# Reading a minibinder's interface with a protein-tyrosine-phosphatase

The starting design is an 80-residue minibinder that lays two helices against its target, a protein-tyrosine-phosphatase from Gammaproteobacteria.

Target sequence: MRILMVCLGNICRSPSAEGVLRHKLKQAGLVDKVFVDSAGIGGWHEGDTPDKRAQKVAKNRGYDISGLGARQIQPDDFSSFDVILGMDHNNIKALKQMPQGSAVIDLFLNYAHAERTEMVDPYYGDMQDFDQMFDLLEVGCDAIIQRLKGQL

Starting design: GEELSPEELEELLEELELEKAHLEYIGMLIEILRARLLQSIAAGEKEIAAMMEKEYRKMKKWHKKQVKRNRERMAAARAQ

Here is the predicted structure of the unmutated complex.
Amino acid sequence: MRILMVCLGNICRSPSAEGVLRHKLKQAGLVDKVFVDSAGIGGWHEGDTPDKRAQKVAKNRGYDISGLGARQIQPDDFSSFDVILGMDHNNIKALKQMPQGSAVIDLFLNYAHAERTEMVDPYYGDMQDFDQMFDLLEVGCDAIIQRLKGQL
Amino acid sequence: GEELSPEELEELLEELELEKAHLEYIGMLIEILRARLLQSIAAGEKEIAAMMEKEYRKMKKWHKKQVKRNRERMAAARAQ
């Protein structure tokens, strides 16, 4: 199982989602069966590490995302991954305008079975917005782990 | 040694057209950000506006380069 997390710039939401899911996969003993990565709709942050505010909240919660580098999603990703998860409806729209492959495209919180709620971009917000983002990521990734256990 | 068959060339041109459409959509997102930036300036939200302007400049610069590259690649492919 290969999962790709996608947001607009790949510095806030998607690398945080990758880090949280990877950590929870390790705790569940699934790291050998499930691969997770992240990418951005655009490439203007290519090579950048995640936003420092995201890194700080992640570290305080026991996640290390400091080594991740931003990249733009590529056409090959649509066949290399089984599931591609956008963080908001704008991400989903952009993904569906690219050449399609075998990957299932869904909204992160919808795939998690939490609800059809978007994950708001915290980039223009404050530390509380980043804390709220991680609260949603943790609940969402817990639900994804349960879903994956039923499929593996 | 990158001479493409007629079929491969047609596939490349189709991919470049899809890329062009994708870049046009990103261009629309950039204009939405610009509108939000102007609203933040009008509201006196100086810190948020400064962050938006920095991001807007990065997105715009990147987008301009990608559009130029896409146009050049289409022209080169059509000339082959």
């Amino acid at each position: 199982m290969r999962i790709l997390m996608v947001c607009l710039g790949n510095i806030c939401r998607s690398p945080s989602a990758e880090g949280v899911l990877r950590h929870k996969l390790k705790q569940a003993g699934l790291v050998d069966k499930v691969f997770v990565d992240s990418a951005g709709i655009g490439g203007w942050h290519e090579g950048d590490t995640p936003d420092k505010r995201a890194q700080k909240v992640a570290k305080n919660r026991g996640y290390d995302i400091s080594g991740l580098g931003a990249r733009q999603i590529q056409p090959d990703d649509f066949s290399s991954f089984d599931v591609i998860l956008g963080m908001d409806h704008n991400n989903i729209k952009a993904l569906k305008q690219m050449p399609q492959g075998s990957a299932v495209i869904d909204l992160f919180l919808n795939y998690a079975h939490a609800e059809r709620t978007e994950m708001v971009d915290p980039y223009y917000g404050d530390m509380q917005d980043f804390d709220q983002m991680f609260d949603l990521l943790e609940v969402g990734c817990d639900a994804i782990i349960q879903r994956l256990k039923g499929q593996l | 040694g990158e001479e493409l068959s007629p079929e491969e060339l047609e596939e490349l041109l189709e991919e470049l057209e899809l890329e062009k459409a994708h870049l046009e959509y990103i261009g629309m997102l950039i204009e939405i950000l610009r509108a939000r930036l102007l609203q933040s300036i009008a509201a006196g939200e100086k810190e948020i506006a400064a962050m938006m302007e920095k991001e807007y400049r990065k997105m715009k610069k990147w987008h301009k380069k990608q559009v130029k590259r896409n146009r050049e690649r289409m022209a080169a492919a059509r000339a082959q």

Binder helix 1 crosses a target helix bearing N90, K93, A94 and Q97, and reaches target loop residues I41, M98, P99 and Y124. Binder helix 2 lies along the target's loops, meeting G42 through H45, Q72, Y123 and Y124.

Every structure and effect described here is computed rather than measured. Each design is compared with the baseline, the best design so far. Substitutions come in pairs, so their individual effects remain uncertain.

## Around target W44 and A94

What happens to affinity when I48T/K58L is introduced? On binder helix 2, I48 grazes target Y124 and K58 rests against target W44.

Result: Predicted affinity rises, and this design becomes the baseline. T48 still grazes Y124, while L58 only brushes target W44 and H45. Removing a charge beside these rings may help, but the contacts do not explain the gain.

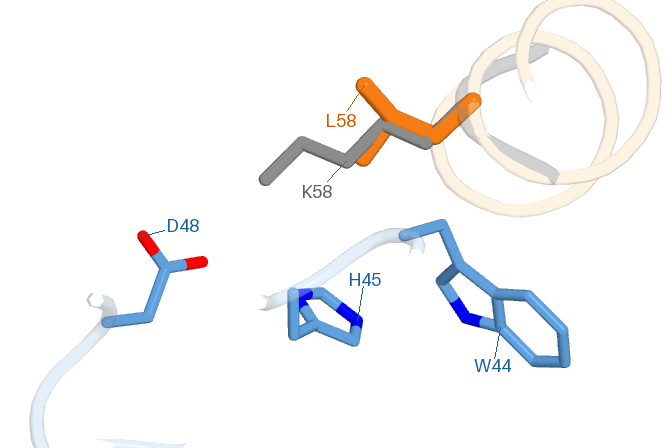
K58L near target W44, H45 and D48, with the old side chain gray, the new one orange and target residues blue. Each close-up shows one of several predicted models, with close polar atoms joined by dashes; the text counts only contacts that most of the models share.

Does H22F/Y25V impair binding? In the baseline's helix 1, H22 touches target M98 and hydrogen-bonds to the backbone of target I41. Binder Y25 hydrogen-bonds to target N90 and lies against K93, A94 and Q97.

Result: No, predicted binding improves, and both substitutions carry forward. F22 contacts target I41, A94 and M98, while V25 retains the tyrosine's packing partners. Better nonpolar packing plausibly outweighs the lost hydrogen bonds.

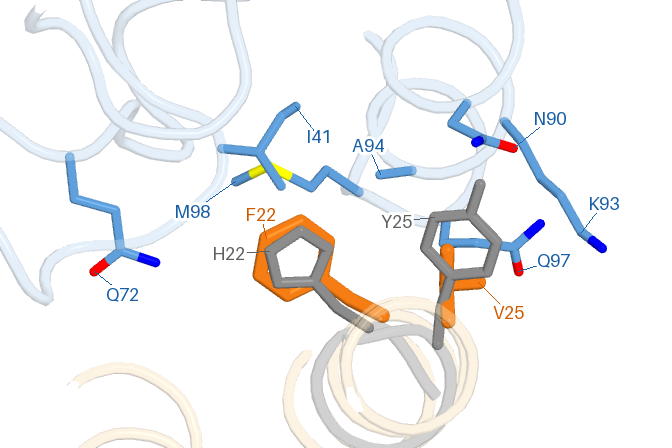
H22F/Y25V among target I41, N90, K93, A94, Q97 and M98.

## The aromatic loops and the face of helix 1

Would E15Y/E55M disrupt binding? Binder E15, on helix 1, has no steady target contact. E55, on helix 2, hydrogen-bonds to target W44 and H45 and nestles against Y123 and Y124.

Result: Yes, predicted binding is severely disrupted, and no reliable pose emerges. Methionine cannot reproduce the carboxylate's hydrogen bonds, a plausible cause, though E15Y may contribute.

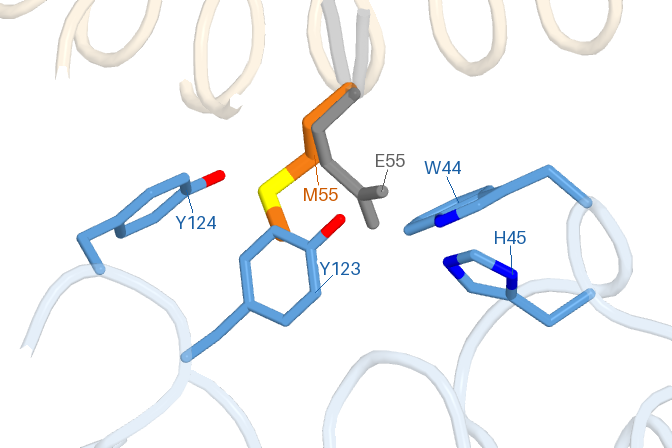
E55M laid onto the baseline pose, near target W44, H45, Y123 and Y124.

Is F22M/L29K something you would regret ordering? On binder helix 1, F22 covers target I41, A94 and M98, and L29 meets target N90.

Result: Probably; predicted binding gets far worse, and the binder's placement becomes uncertain. Giving up a rigid ring while adding a charge nearby may undermine this largely nonpolar patch.

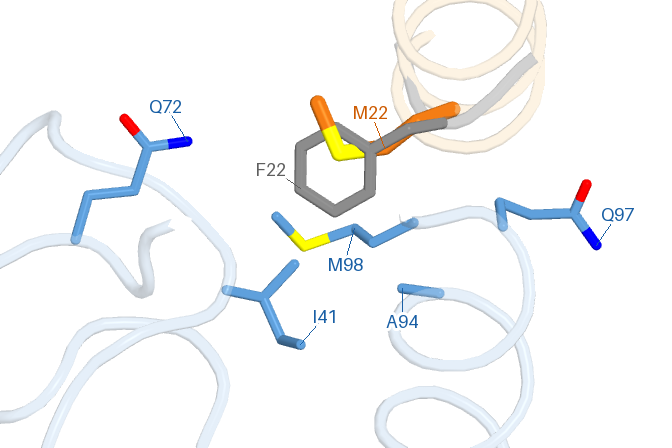
F22M laid onto the baseline pose, near target I41, A94 and M98.

Is E55L/W62T bad news for binding? Binder E55 hydrogen-bonds to target W44 and H45. Farther along helix 2, W62 spans target G42, G43, W44 and Q72.

Result: Yes, predicted binding suffers greatly, with no dependable pose to inspect. Leucine's side chain cannot hydrogen-bond, and threonine covers much less surface than tryptophan, so either could be responsible.

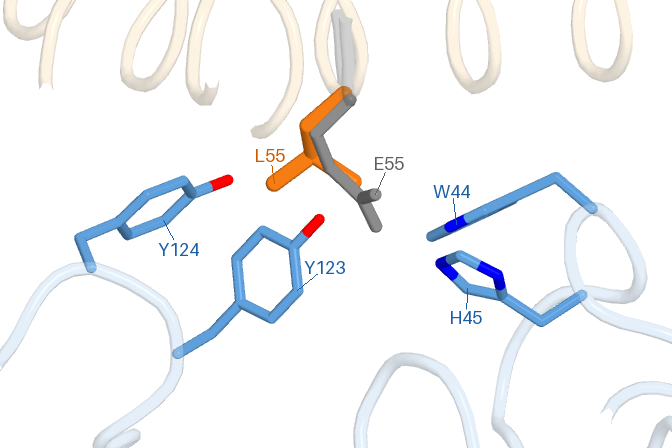
E55L laid onto the baseline pose, beside target W44, H45, Y123 and Y124.

Would swapping the baseline for A21S/R36Y improve binding? Both binder positions are on helix 1, where A21 skims target Q97 and R36 skims target Y124.

Result: No, it is a large predicted setback, and the binder has no clear placement. Such light contacts do not explain a loss this size.

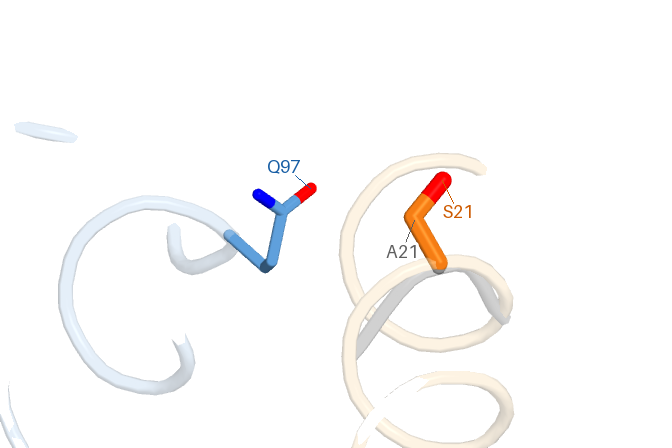
A21S laid onto the baseline pose, beside target Q97.

What happens to affinity with L18Y/E55M? Binder L18, on helix 1, leans on target P99, while binder E55 hydrogen-bonds to target W44 and H45.

Result: Predicted affinity falls sharply, again without a trustworthy pose. E55M now accompanies large losses with different partners, which strengthens the suspicion that the glutamate matters.

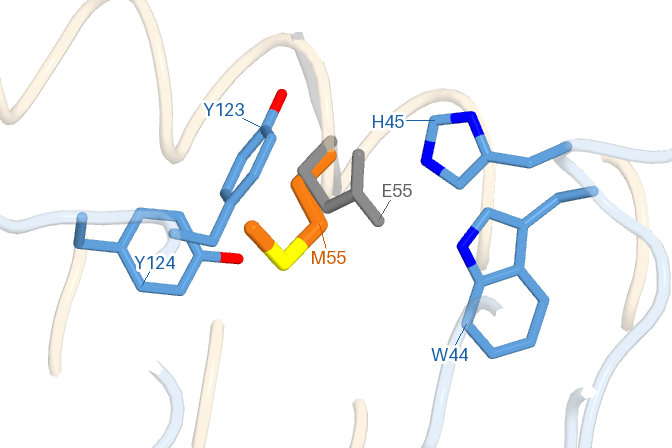
E55M overlaid on the baseline pose, among target W44, H45, Y123 and Y124.

Does L18A/L29F impair binding? On binder helix 1, L18 contacts target P99 and L29 contacts target N90.

Result: No, predicted binding improves, making this the new baseline. A18 still reaches P99, and F29 contacts target L8 and A94 as well as N90. Binder F22 also picks up target Q97. The new ring may fill space that leucine leaves open, while alanine may let the helix settle closer.

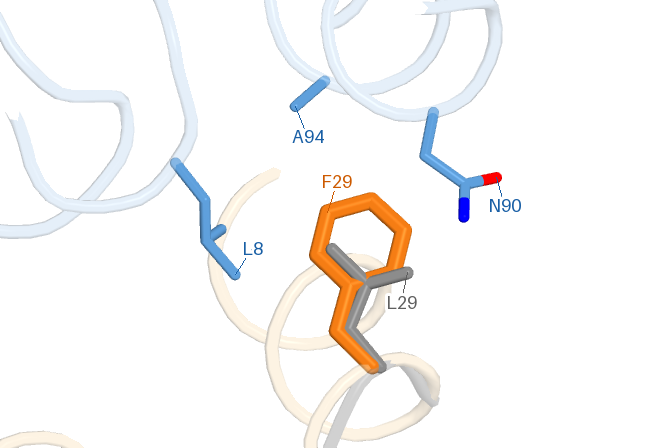
L29F beside target L8, N90 and A94.

## Target M98 and the loop from I41 to H45

Would F22E/R36Q disrupt binding? Binder F22 sits against target I41, A94, Q97 and M98, while binder R36 just reaches target Y124.

Result: Yes, modelled binding is badly disrupted. E22 keeps only M98 and Q36 has no steady contact, although binder A21 now rests on target Q97. A carboxylate probably suits this greasy patch poorly, since burying a charge is costly.

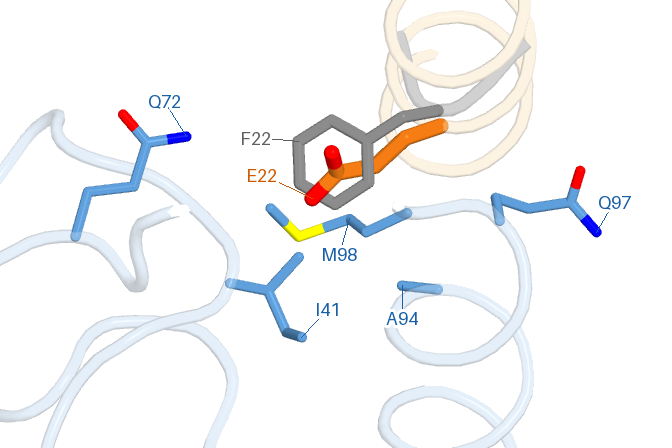
F22E among target I41, A94, Q97 and M98.

Would you regret ordering E55D/M59L? In this baseline, binder E55 hydrogen-bonds to target W44, H45 and Y123. M59, a turn along helix 2, lies against target W44.

Result: Probably; predicted binding is far worse, and no pose is convincing. Aspartate keeps the charge but is one carbon shorter, so reach may matter. Branched leucine could also fit W44 less well than flexible methionine.

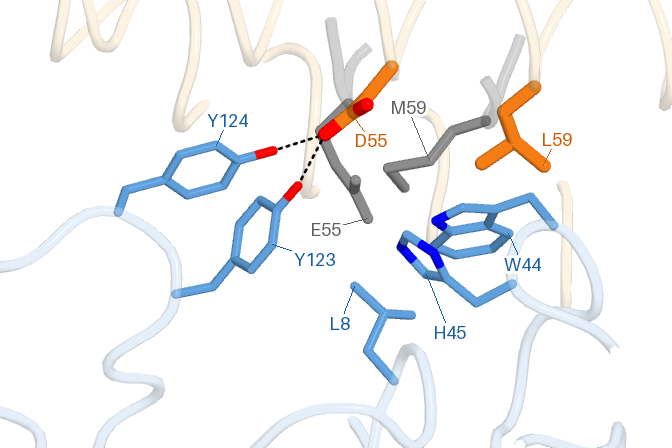
E55D/M59L laid onto the baseline pose, near target W44, H45, Y123 and Y124.

Is F22W/I26S bad news for binding? Binder F22 covers target I41, A94, Q97 and M98, and its helix 1 neighbor I26 touches target I41 and W44.

Result: Yes, predicted binding suffers heavily. W22 holds only M98, and S26 makes no consistent contact. Binder V25 also loses target K93, and binder E55 loses target Y124. Tryptophan may be too bulky here, and serine too small and polar.

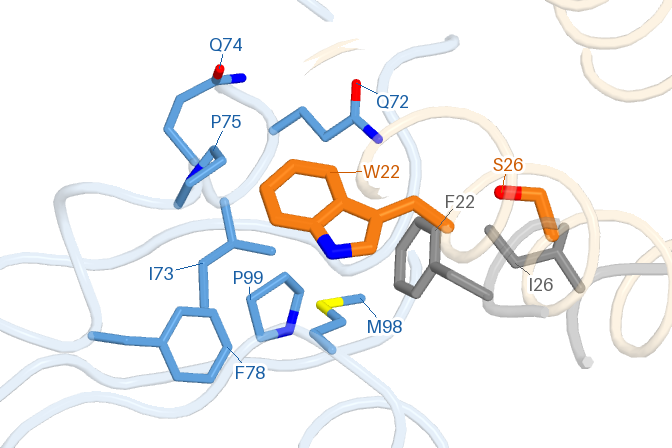
F22W/I26S with target Q72, F78, M98 and P99.

## Along target N90 to P99

Would trading the baseline for F29Y/L58H improve binding? Binder F29 contacts target L8, N90 and A94, and binder L58 now rests against target W44.

Result: No, the prediction is a major setback. Y29 gains hydrogen bonds to target D88 and N91 but loses A94. H58 hydrogen-bonds to the W44 backbone, while binder E55 loses its bond to target Y123. The new bonds may not repay the cost of stripping water from polar groups.

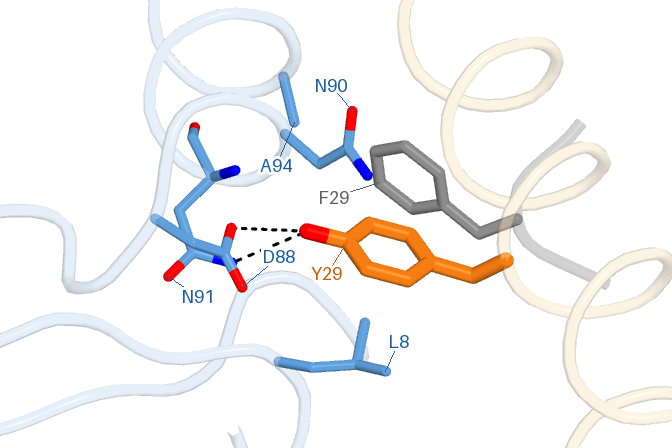
F29Y among target L8, D88, N90, N91 and A94.

What happens to affinity when A18L/L58V is introduced? Binder A18 touches target P99, and binder L58 touches target W44.

Result: Predicted affinity falls steeply. Both positions keep their partners, but binder V25 loses target K93, and binder E55 loses its packing against target H45 and its hydrogen bond to Y123. The helices may shift, though leucine at 18 appears in earlier baselines and is not obviously the culprit.

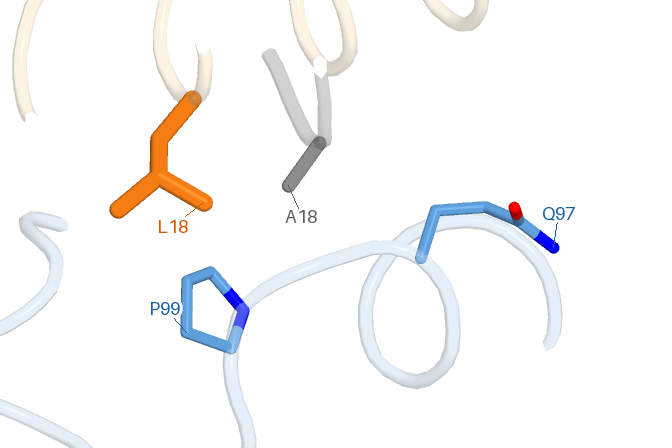
A18L beside target Q97 and P99.

Does F22Y/F29L impair binding? Binder F22 meets target I41, A94, Q97 and M98, while binder F29 meets target L8, N90 and A94.

Result: Yes, predicted binding is impaired. Y22 hydrogen-bonds to target Q72 and the I41 backbone but gives up A94 and Q97, and L29 reaches only N90. Added hydrogen bonds again seem a poor exchange for packing.

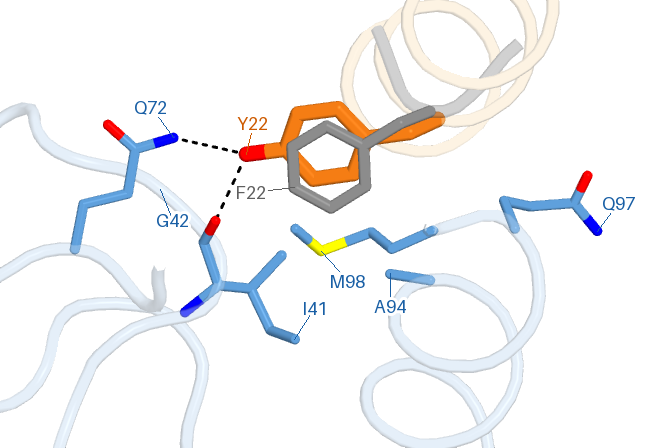
F22Y among target I41, Q72, A94, Q97 and M98.

Would F29W/T48V disrupt binding? Binder F29 lies against target L8, N90 and A94, and binder T48 grazes target Y124.

Result: Yes, modelled binding weakens. W29 adds target I41 and V48 still grazes Y124, but binder F22 loses target Q97, and binder V25 loses target K93 and A94. The larger ring may prop its neighbors away from the target helix.

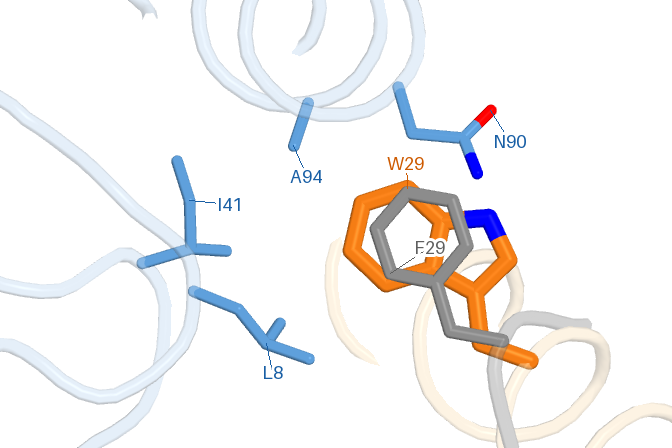
F29W beside target L8, I41, N90 and A94.

Is V25H/T48V an order you would regret? Binder V25 sits against target K93, A94 and Q97, while binder T48 lightly touches target Y124.

Result: Probably; predicted binding gets much worse. Both new residues keep the same partners, yet binder A18, F22 and I26 lose target P99, Q97 and I41, respectively. Histidine, larger and more polar than valine, may unseat helix 1.

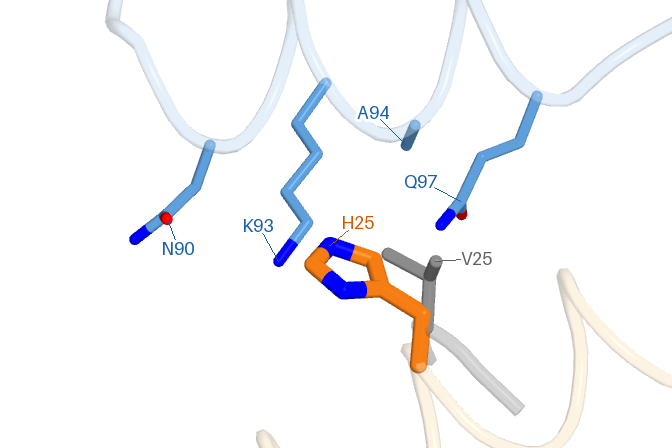
V25H beside target N90, K93, A94 and Q97.

## Target Y124 and the glycine loop

Is M52L/W62S bad news for binding? On binder helix 2, M52 contacts target Y124, and W62 covers target G42, G43, W44 and Q72.

Result: Yes, predicted binding suffers badly. L52 keeps Y124, but S62 retains only W44. Binder F29, E55 and L58 also lose target A94, Y124 and W44, respectively. Glycines leave backbone exposed for a flat ring to cover, which serine probably cannot do.

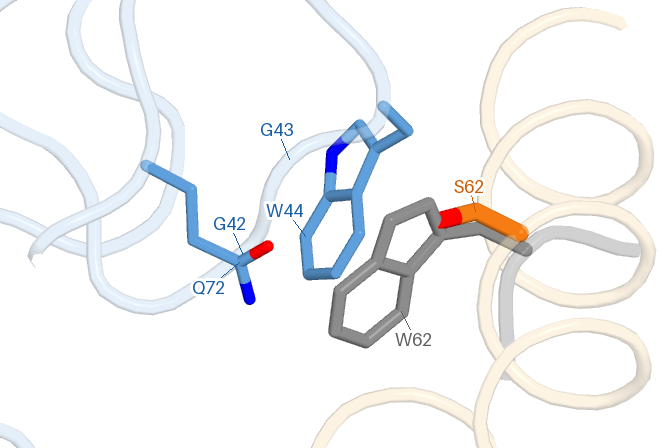
W62S beside target G42, G43, W44 and Q72.

## The whole interface

The best design combines I48T/K58L, H22F/Y25V and L18A/L29F. It is predicted to bind far better than the starting design, and its interface is modelled with confidence.

Final design: GEELSPEELEELLEELEAEKAFLEVIGMFIEILRARLLQSIAAGEKETAAMMEKEYRLMKKWHKKQVKRNRERMAAARAQ

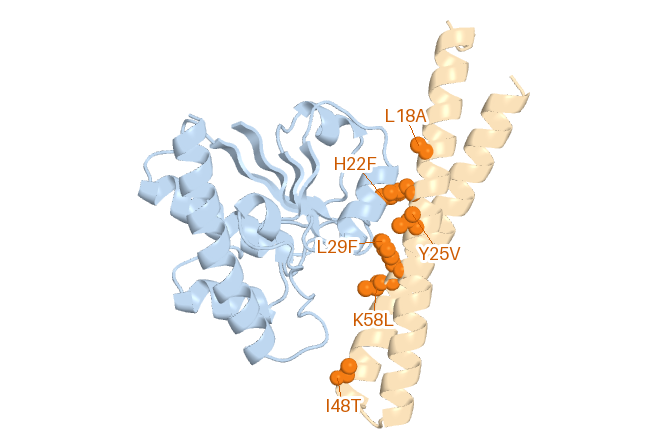
The final complex, with the target pale blue, the binder pale orange and side chains that differ from the start as orange spheres.

On binder helix 1, the predictions favor a nonpolar face with carefully matched sizes. Phenylalanine at 22 covers target I41, A94, Q97 and M98, and phenylalanine at 29 reaches target L8, N90 and A94. Smaller side chains, binder A18, V25 and I26, fit around these rings.

On helix 2, they favor keeping glutamate at 55 for hydrogen bonds to target W44, H45 and Y123, and tryptophan at 62 across the target's glycine loop. Binder L58 and M59 flank target W44, while binder M51 and M52, with L33 from helix 1, meet target Y124.

Although paired substitutions leave individual blame uncertain, the predictions argue against shortening or neutralizing binder E55, shrinking W62, placing charges or tryptophan at 22 or 29, and trading a snug nonpolar fit on helix 1 for extra hydrogen bonds.